# A nanobody against an actinomycete response regulator

The surface this nanobody covers belongs to a response regulator transcription factor from Actinomycetes. It takes in the extended N-terminus, a helix with exposed aliphatic side chains, a proline-rich loop, the largely acidic face of a second helix, and the C-terminal tail.

Target sequence: MIFGPSIARRVDALLSGGPEDLPNLPFPQLTDREREVLDLIAAGLANPQICDKLGLAVKTVGNHISSIFAKLQVADRAQAIVRARDAGLGR

Starting nanobody: QVQLQESGGGLVQPGGSLRLSCAASGSGTRLNIQGWYRQAPGKQRELVAAILDNGGTNYADSVKGRFTISRDNAKNTVYLQMNSLKPEDTAVYYCTAYSVLLGKTYWGQGTQVTVSS

Predicted complex (target, then binder):
């Protein structure tokens, strides 16, 4: 599959761009690690799978999840999944 | 976080082949766009080849039909197979990657490719 010139120009811009050329981040209030954890939650991974994938301790993943829930103002995992998938995470 | 390590560069005669590798480490997240740039002395850096997470590819006109970009997701490694090499392909080749989730672009240190008789 080959993509055309307009997509190629955008790819060149993203690959060559500096930090100030960042697109809109999903959930900018989250840290990079929290966003990674939320992405995996939205993809359907359980906490042990997240620990394995990110190389994190169980307590650390739990702390990230608690922080994510607080920052997103959601009560539980199901609500977090809905918010995350609506924003395009979990693919 | 993400570190990109290139390998496979070197000296080769015109008409020869090289395979560059770019191993990614330090991230549990998808690298949505990965690619290779090159820069020859006195020239601007140019995008040589790119691959998207959906498998879509694009090549500079100067390398179409000679270079092939591919990805091994199990090894988190991107390859550039370079065939029918010409002296004008002489450059430092850089691996790059972009993460949508993190909004960040990553660059390797570069590997020298020299095509000379």
């Amino acid at each position: 599959m080959i993509f055309g010139p307009s997509i190629a120009r955008r790819v060149d811009a993203l690959l060559s761009g500096g930090p100030e050329d960042l697109p809109n981040l999903p959930f900018p209030q989250l840290t990079d690690r929290e966003r990674e954890v939320l992405d995996l939650i939205a993809a359907g991974l359980a906490n042990p799978q997240i620990c394995d994938k990110l190389g994190l301790a169980v307590k650390t993943v739990g702390n990230h999840i608690s922080s994510i829930f607080a920052k997103l103002q959601v009560a539980d995992r199901a609500q977090a999944i809905v918010r995350a998938r609506d924003a395009g995470l979990g693919r | 976080q993400v570190q990109l390590q290139e390998s496979g560069g070197g000296l080769v005669q015109p008409g020869g082949s090289l395979r560059l590798s770019c191993a990614a480490s330090g991230s549990g997240t998808r690298l949505n766009i990965q690619g290779w740039y090159r820069q020859a002395p006195g020239k601007q850096r140019e995008l040589v080849a790119a691959i998207l997470d959906n498998g879509g590819t694009n090549y500079a006109d100067s390398v179409k039909g000679r270079f092939t970009i591919s990805r091994d997701n199990a090894k988190n490694t991107v390859y550039l197979q370079m065939n029918s090499l010409k002296p004008e392909d002489t450059a430092v080749y850089y691996c790059t990657a972009y993460s949508v989730l993190l909004g960040k672009t990553y660059w390797g240190q570069g590997t020298q490719v020299t095509v000379s008789s």

Numbering runs sequentially along each chain rather than following an antibody scheme. At the outset, CDR2 lies along target Met1 and Phe3, while framework Tyr37, Leu47 and Trp107 meet the first helix around target Asp12, Leu15 and Ser16. CDR3 stretches from that helix to the acidic one, and CDR1 touches both helices and the tail.

All structures are models, and computation rather than experiment decides whether a swap strengthens binding, weakens it or leaves it alone. Each candidate is built on and compared with the working design, the best so far.

## The first helix and the N-terminus

The first candidate combines Thr96→Val and Tyr98→Ile in CDR3, and it ranks worse. Binder Thr96 originally rests on target Leu15, and Tyr98 lies against target Leu14 and Pro23. The variant cannot be placed reliably, so its contacts are unknown. Both new residues lack a hydroxyl, and isoleucine may be too short to replace the ring, but their effects cannot be separated. The starting design stays.

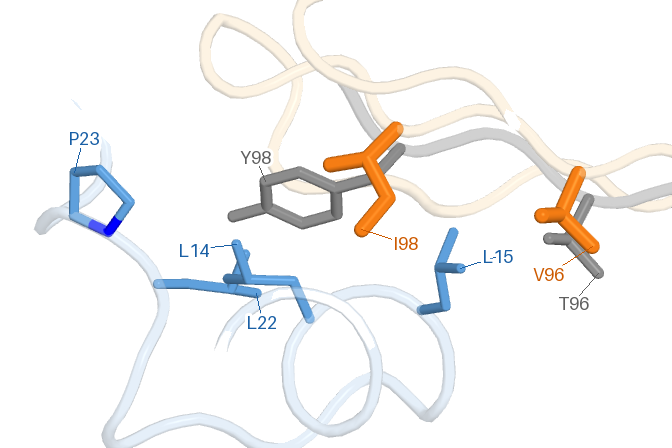
Tyr98→Ile and Thr96→Val beside target Leu14, Leu15, Leu22 and Pro23, with old side chains in gray, new ones in orange and target residues in blue. Here and below, any dashes link polar atoms that lie close in one sampled model; a bond that most other predictions lack is treated as absent in the text.

Asn58→Val together with Thr105→Lys is predicted to be beneficial. In CDR2, Asn58 touches target Phe3 and hydrogen-bonds to its backbone; valine gives up the bond but nestles among Phe3, Ile7, Ala8 and Val11. In CDR3, lysine preserves threonine's contact with target Leu15 and bond to the Leu14 backbone, adds bonds to the backbone of Leu15 and Gly17, and leans on Leu22. Either better hydrophobic burial or an amine capping the helix end could explain the gain. Both swaps enter the working design.

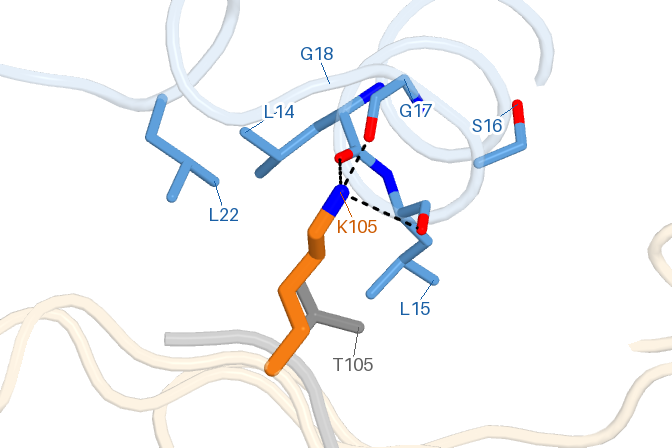
Thr105→Lys with the target stretch from Leu14 to Gly18, and Leu22.

## The proline-rich loop and the C-terminal tail

Val100→Phe, alone in CDR3, ranks better and is kept. Valine only grazes target Leu25 and Pro26, whereas the larger ring settles against Pro26, a common pairing for aromatics and prolines. Elsewhere, binder Arg30 gains a salt bridge to target Asp39 and binder Ile33 regains a contact with target Leu14, so part of the benefit may be indirect.

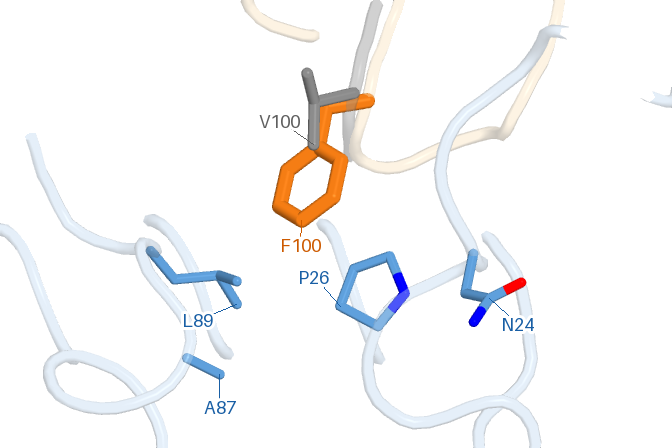
Val100→Phe near target Asn24, Pro26, Ala87 and Leu89.

Pairing Asp53→Gly with Phe100→Ile is expected to hurt badly. Asp53 in CDR2 forms a salt bridge with target Arg91, and glycine offers no lasting contact in its place. Isoleucine merely brushes target Pro23, Leu25 and Pro26, and binder Lys105 loses its bond to the target's Leu15 backbone. New packing by binder Tyr37 on target Asp12 and binder Leu52 on target Phe3 evidently does not compensate.

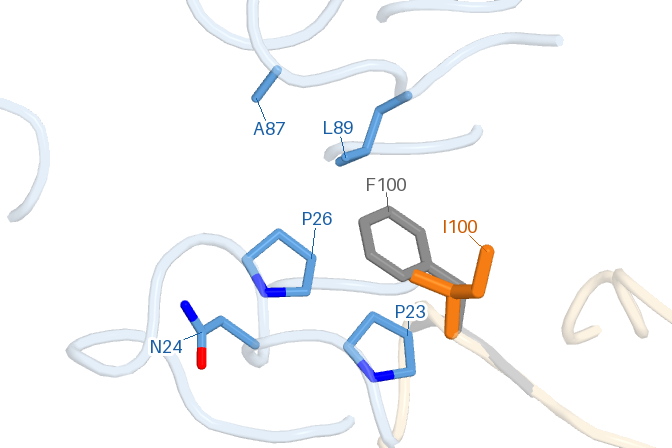
Phe100→Ile among target Pro23, Asn24, Pro26, Ala87 and Leu89.

Arg30→Lys in CDR1 is predicted to be neutral. The arginine's salt bridge with target Asp39 gives way to a hydrogen bond from lysine to the backbone of target Arg91. One polar contact seems about as useful as the other, and the working design retains arginine.

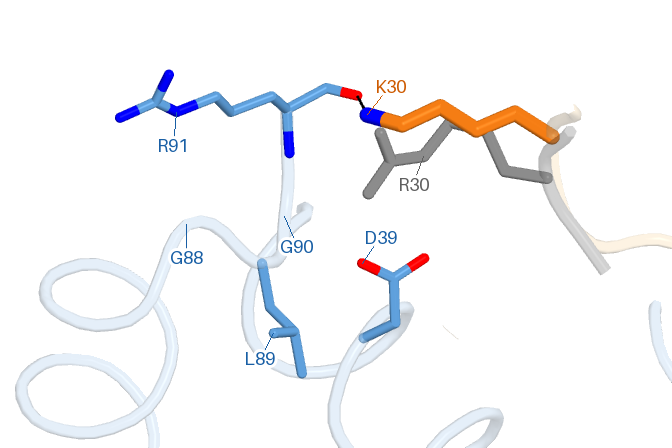
Arg30→Lys with target Asp39 and the tail from Gly88 to Arg91.

A candidate carrying Asp53→Trp and Phe100→Val ranks far worse. It removes both the charge that pairs with target Arg91 and the ring on target Pro26, and no dependable complex emerges. An earlier working design had Val100 and modelled well, differing from this one only at position 53. That implicates the tryptophan, perhaps through bulk as well as lost charge.

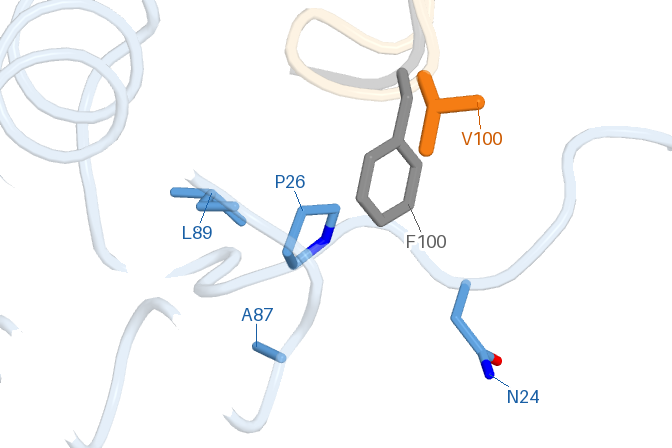
Phe100→Val beside target Asn24, Pro26, Ala87 and Leu89.

## Across both helices and the N-terminal segment

Leu101→His with Lys105→Phe is predicted to be strongly deleterious. Binder Leu101 sits against target Asp39 and Leu89, with its backbone hydrogen-bonded to Arg35, while Lys105 binds the end of the first helix. Histidine is more polar than leucine, and phenylalanine cannot donate lysine's hydrogen bonds. Either could matter, but the variant's placement is too uncertain to tell.

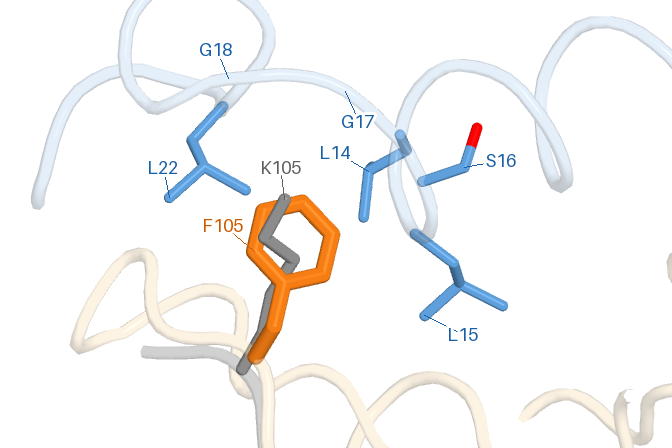
Lys105→Phe, overlaid on the earlier design's pose, with target Leu14 to Gly18 and Leu22.

With Tyr59→Phe in CDR2, the ranking is essentially unchanged. Both rings lie against target Ile2, which suggests that the hydroxyl contributes little. Binder Val58 picks up a contact with target Val11 to no clear advantage, and tyrosine stays.

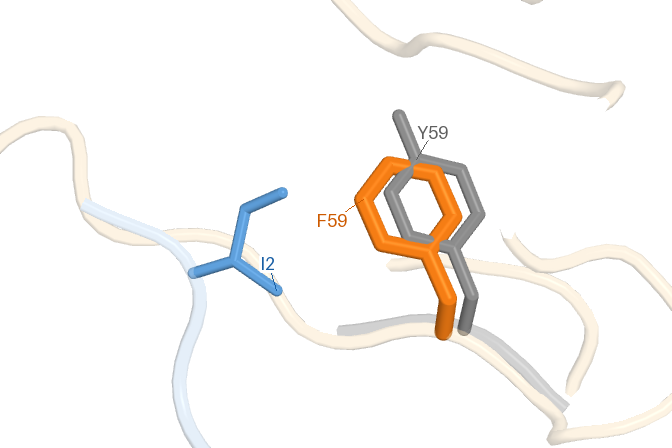
Tyr59→Phe next to target Ile2.

Ile33→Leu in CDR1 ranks worse. Isoleucine touches target Leu14 and Leu15; leucine keeps both and adds Val11, which binder Val58 also reaches. These contacts do not explain the decline. Possibly the β-branched residue better supports the nanobody's own local structure.

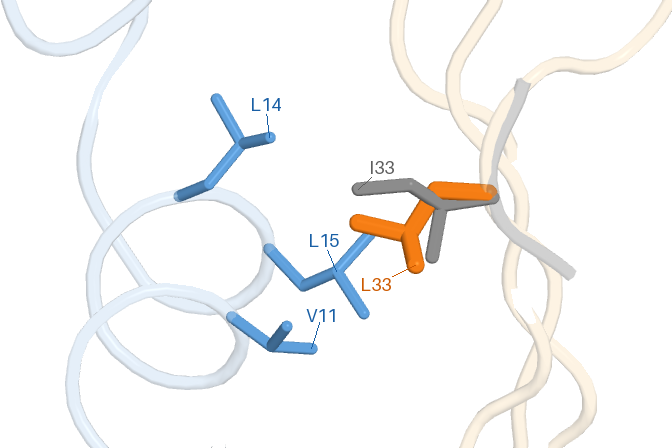
Ile33→Leu facing target Val11, Leu14 and Leu15.

## The acidic helix

Leu52→Ile plus Leu101→Arg is expected to hurt severely. Binder Leu52 only skims target Phe3 and Val11, while Leu101 is lodged against target Asp39 and Leu89. Arginine might seem a natural partner for that aspartate, but it would also bring positive charge near target Arg35. Without a trustworthy model of the variant, neither swap can be singled out.

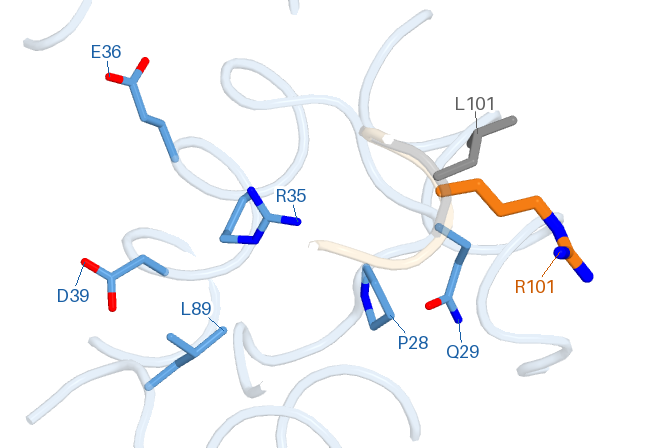
Leu101→Arg with target Arg35, Glu36, Asp39 and Leu89.

Combining Arg30→Lys and Leu102→Ile gives a candidate that ranks far worse. Beforehand, Arg30 pairs with target Asp39 and Leu102 rests on target Asp32; afterwards, the binding geometry is unresolved. Since the lysine swap is neutral alone, suspicion falls on Ile102, at least in this combination. Branching next to the backbone may distort this part of CDR3.

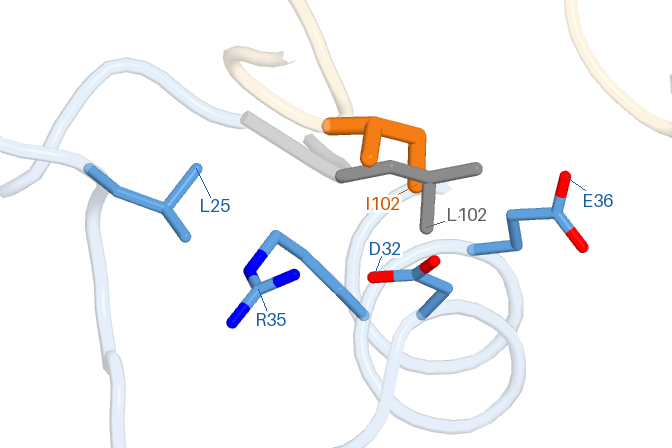
Leu102→Ile near target Leu25, Asp32, Arg35 and Glu36.

On its own, Leu102→Lys is predicted to be highly deleterious. Leucine's packing against target Asp32 is replaced by no convincing arrangement, even though the neighborhood is acidic. Taken with the isoleucine result, this suggests that the site depends on leucine's particular shape, for which an opposite charge is no substitute.

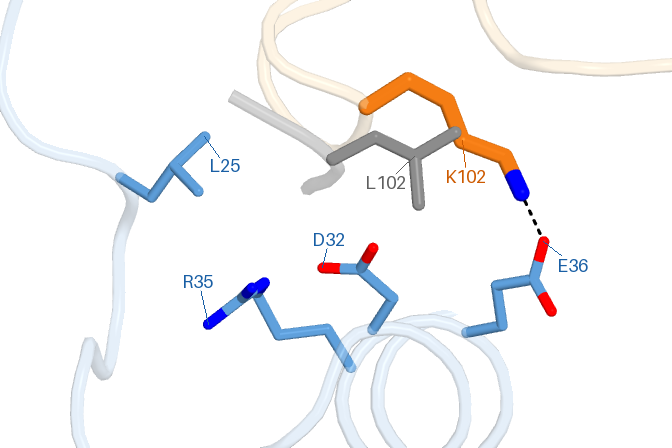
Leu102→Lys alongside target Leu25, Asp32, Arg35 and Glu36.

Thr29→Tyr and Leu101→Thr together rank much worse. Binder Thr29 touches and hydrogen-bonds to target Glu36, and Leu101 spans target Asp39 and Leu89. The variant has no reliable orientation on the target. Tyrosine may carry its hydroxyl too far out, or threonine may leave the leucine's space underfilled.

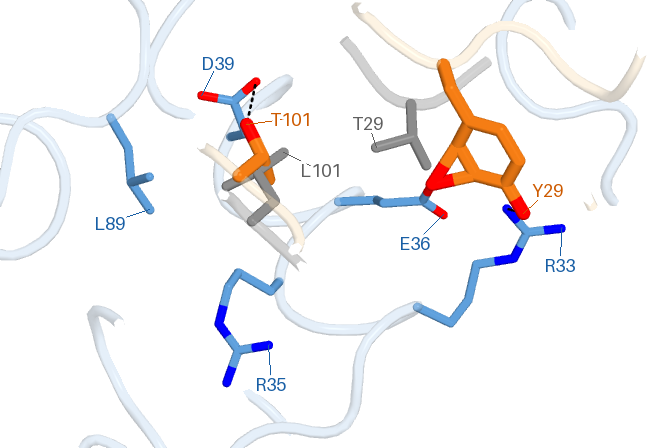
Leu101→Thr and Thr29→Tyr with target Arg33, Arg35, Glu36, Asp39 and Leu89.

## The rim and the neighboring core

Ser99→Thr in CDR3 is expected to help, and it joins the working design. Neither residue makes a persistent contact with the target, and the salt bridge from binder Arg30 to target Asp39 disappears, so the contacts offer no explanation. The extra methyl group might steady the loop from within.

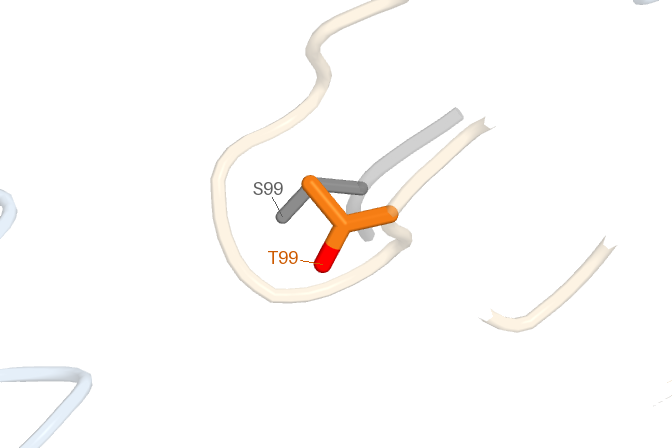
Ser99→Thr, with no target residue near enough to be drawn.

The pair Ala50→Asn and Gly103→Leu ranks far worse. Ala50 in CDR2 has only a glancing contact with target Val11, as does Gly103 in CDR3 with target Leu22 and Leu25. The altered nanobody cannot be positioned with confidence. Light contact need not mean spare room, and glycine may allow a backbone turn that leucine resists.

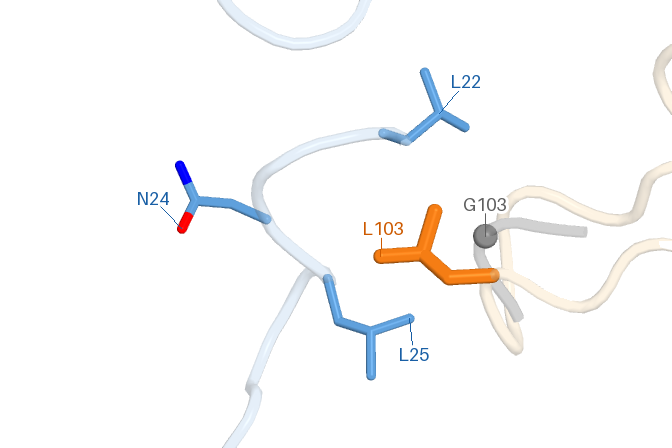
Gly103→Leu by target Leu22, Asn24 and Leu25.

Introducing both Leu101→Phe and Gly103→Phe is predicted to be very deleterious. In the working design, Leu101 fits among target Arg35, Glu36, Asp39 and Leu89, and Gly103 lies just within reach of target Leu22 and Leu25. The rings could crowd CDR3 away from the surface, although there is no credible complex in which to check this.

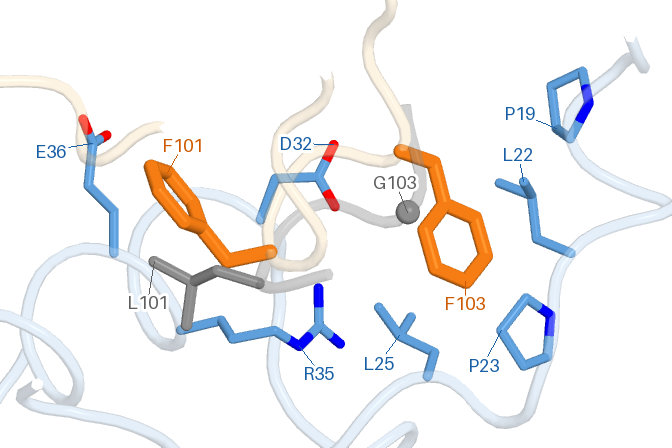
Leu101→Phe and Gly103→Phe with target residues including Leu22, Leu25, Asp32, Arg35 and Glu36.

Ile33→Tyr accompanied by Gly55→Trp is expected to hurt greatly. Binder Ile33 sits on target Leu14 and Leu15, and Gly55 in CDR2 hardly reaches target Met1. The new contacts cannot be established. Both swaps add considerable bulk, so crowding at the helix and strain in CDR2 are each plausible.

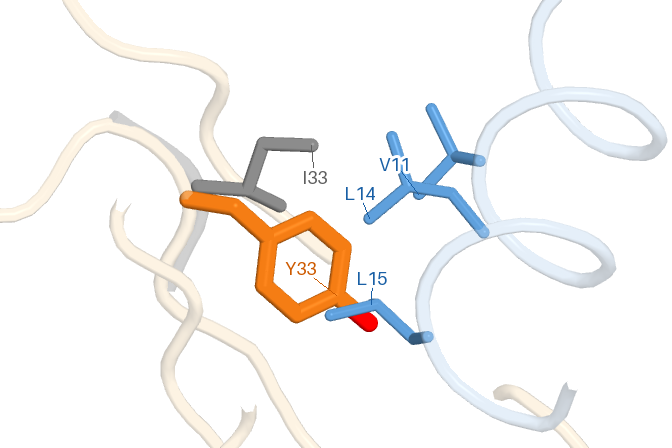
Ile33→Tyr, superimposed on the earlier design's pose, with target Val11, Leu14 and Leu15.

Gly28→Ala with Tyr59→Pro ranks better, and both are carried forward. Alanine, like glycine, only brushes target Lys53 and Leu54, and proline keeps the contact with target Ile2. Binder Thr29 trades packing on target Glu36 for a hydrogen bond, Leu52 closes onto target Phe3, and Thr57 loses a bond to the backbone of target Met1. Both swaps restrict backbone freedom and may help organize their loops, but neither is tested alone.

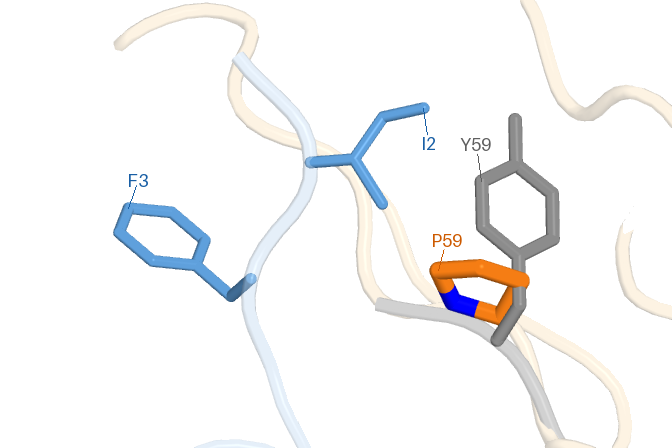
Tyr59→Pro beside target Ile2 and Phe3.

Thr96→Ile combined with Leu101→Tyr ranks far worse. Thr96 lies on target Leu15, and Leu101 occupies its niche between the acidic helix and target Leu89. Both replacements are larger and may overfill their sites, though the complex is too uncertain to show it.

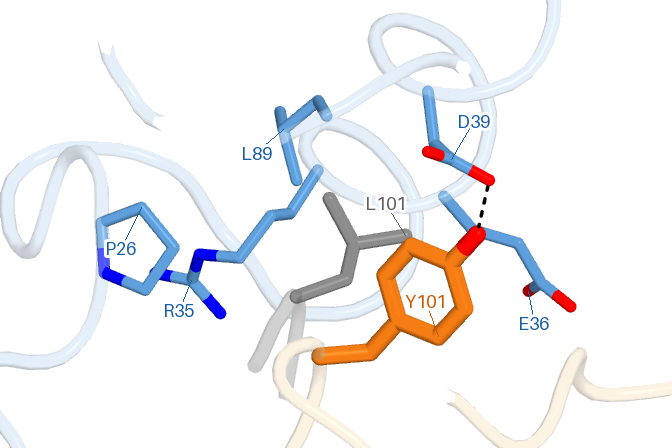
Leu101→Tyr among target Pro26, Arg35, Glu36, Asp39 and Leu89.

## The whole interface

The best design carries Gly28→Ala, Asn58→Val, Tyr59→Pro, Ser99→Thr, Val100→Phe and Thr105→Lys. It ranks far better than the starting nanobody, and its interface is predicted with confidence.

Final nanobody: QVQLQESGGGLVQPGGSLRLSCAASGSATRLNIQGWYRQAPGKQRELVAAILDNGGTVPADSVKGRFTISRDNAKNTVYLQMNSLKPEDTAVYYCTAYTFLLGKKYWGQGTQVTVSS

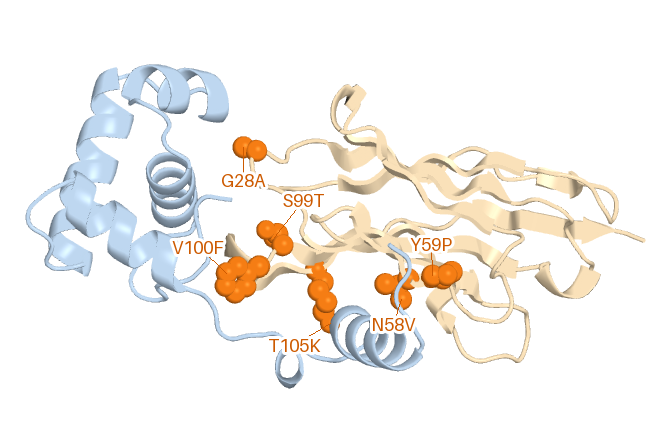
The final complex, with the target in pale blue, the binder in pale orange and side chains that differ from the start as orange spheres.

The predictions favor a binder that covers the target's N-terminus and first helix with closely fitting, mostly nonpolar side chains. Binder Val58 meets target Phe3, Ile7 and Ala8, while binder Ile33, Thr96 and Tyr98 cover target Leu14 and Leu15. Hydrogen bonds frame this patch: Thr57 pairs with the target's N-terminal backbone, Tyr37 engages target Asp12, and Lys105 reaches the backbone at the helix end. The evidence for Val58 and Lys105 is joint.

Across the rest of the site, the models prefer an aromatic ring at binder position 100 against target Pro26, leucines at 101 and 102 against the acidic helix, and aspartate at 53 opposite target Arg91. Binder Lys104 supplies an untested salt bridge to target Asp32. Position 30 accepts arginine or lysine, position 59 needs no aromatic ring, and modest changes that may stiffen the loops are favored.

The predictions argue against answering the acidic helix with positive charge in place of the binder's leucines, and against treating leucine and isoleucine as interchangeable at 33 or 102. Every candidate that replaces Leu101, or enlarges Ala50, Gly55 or Gly103, ranks far worse, although each carries a second swap that may share the blame.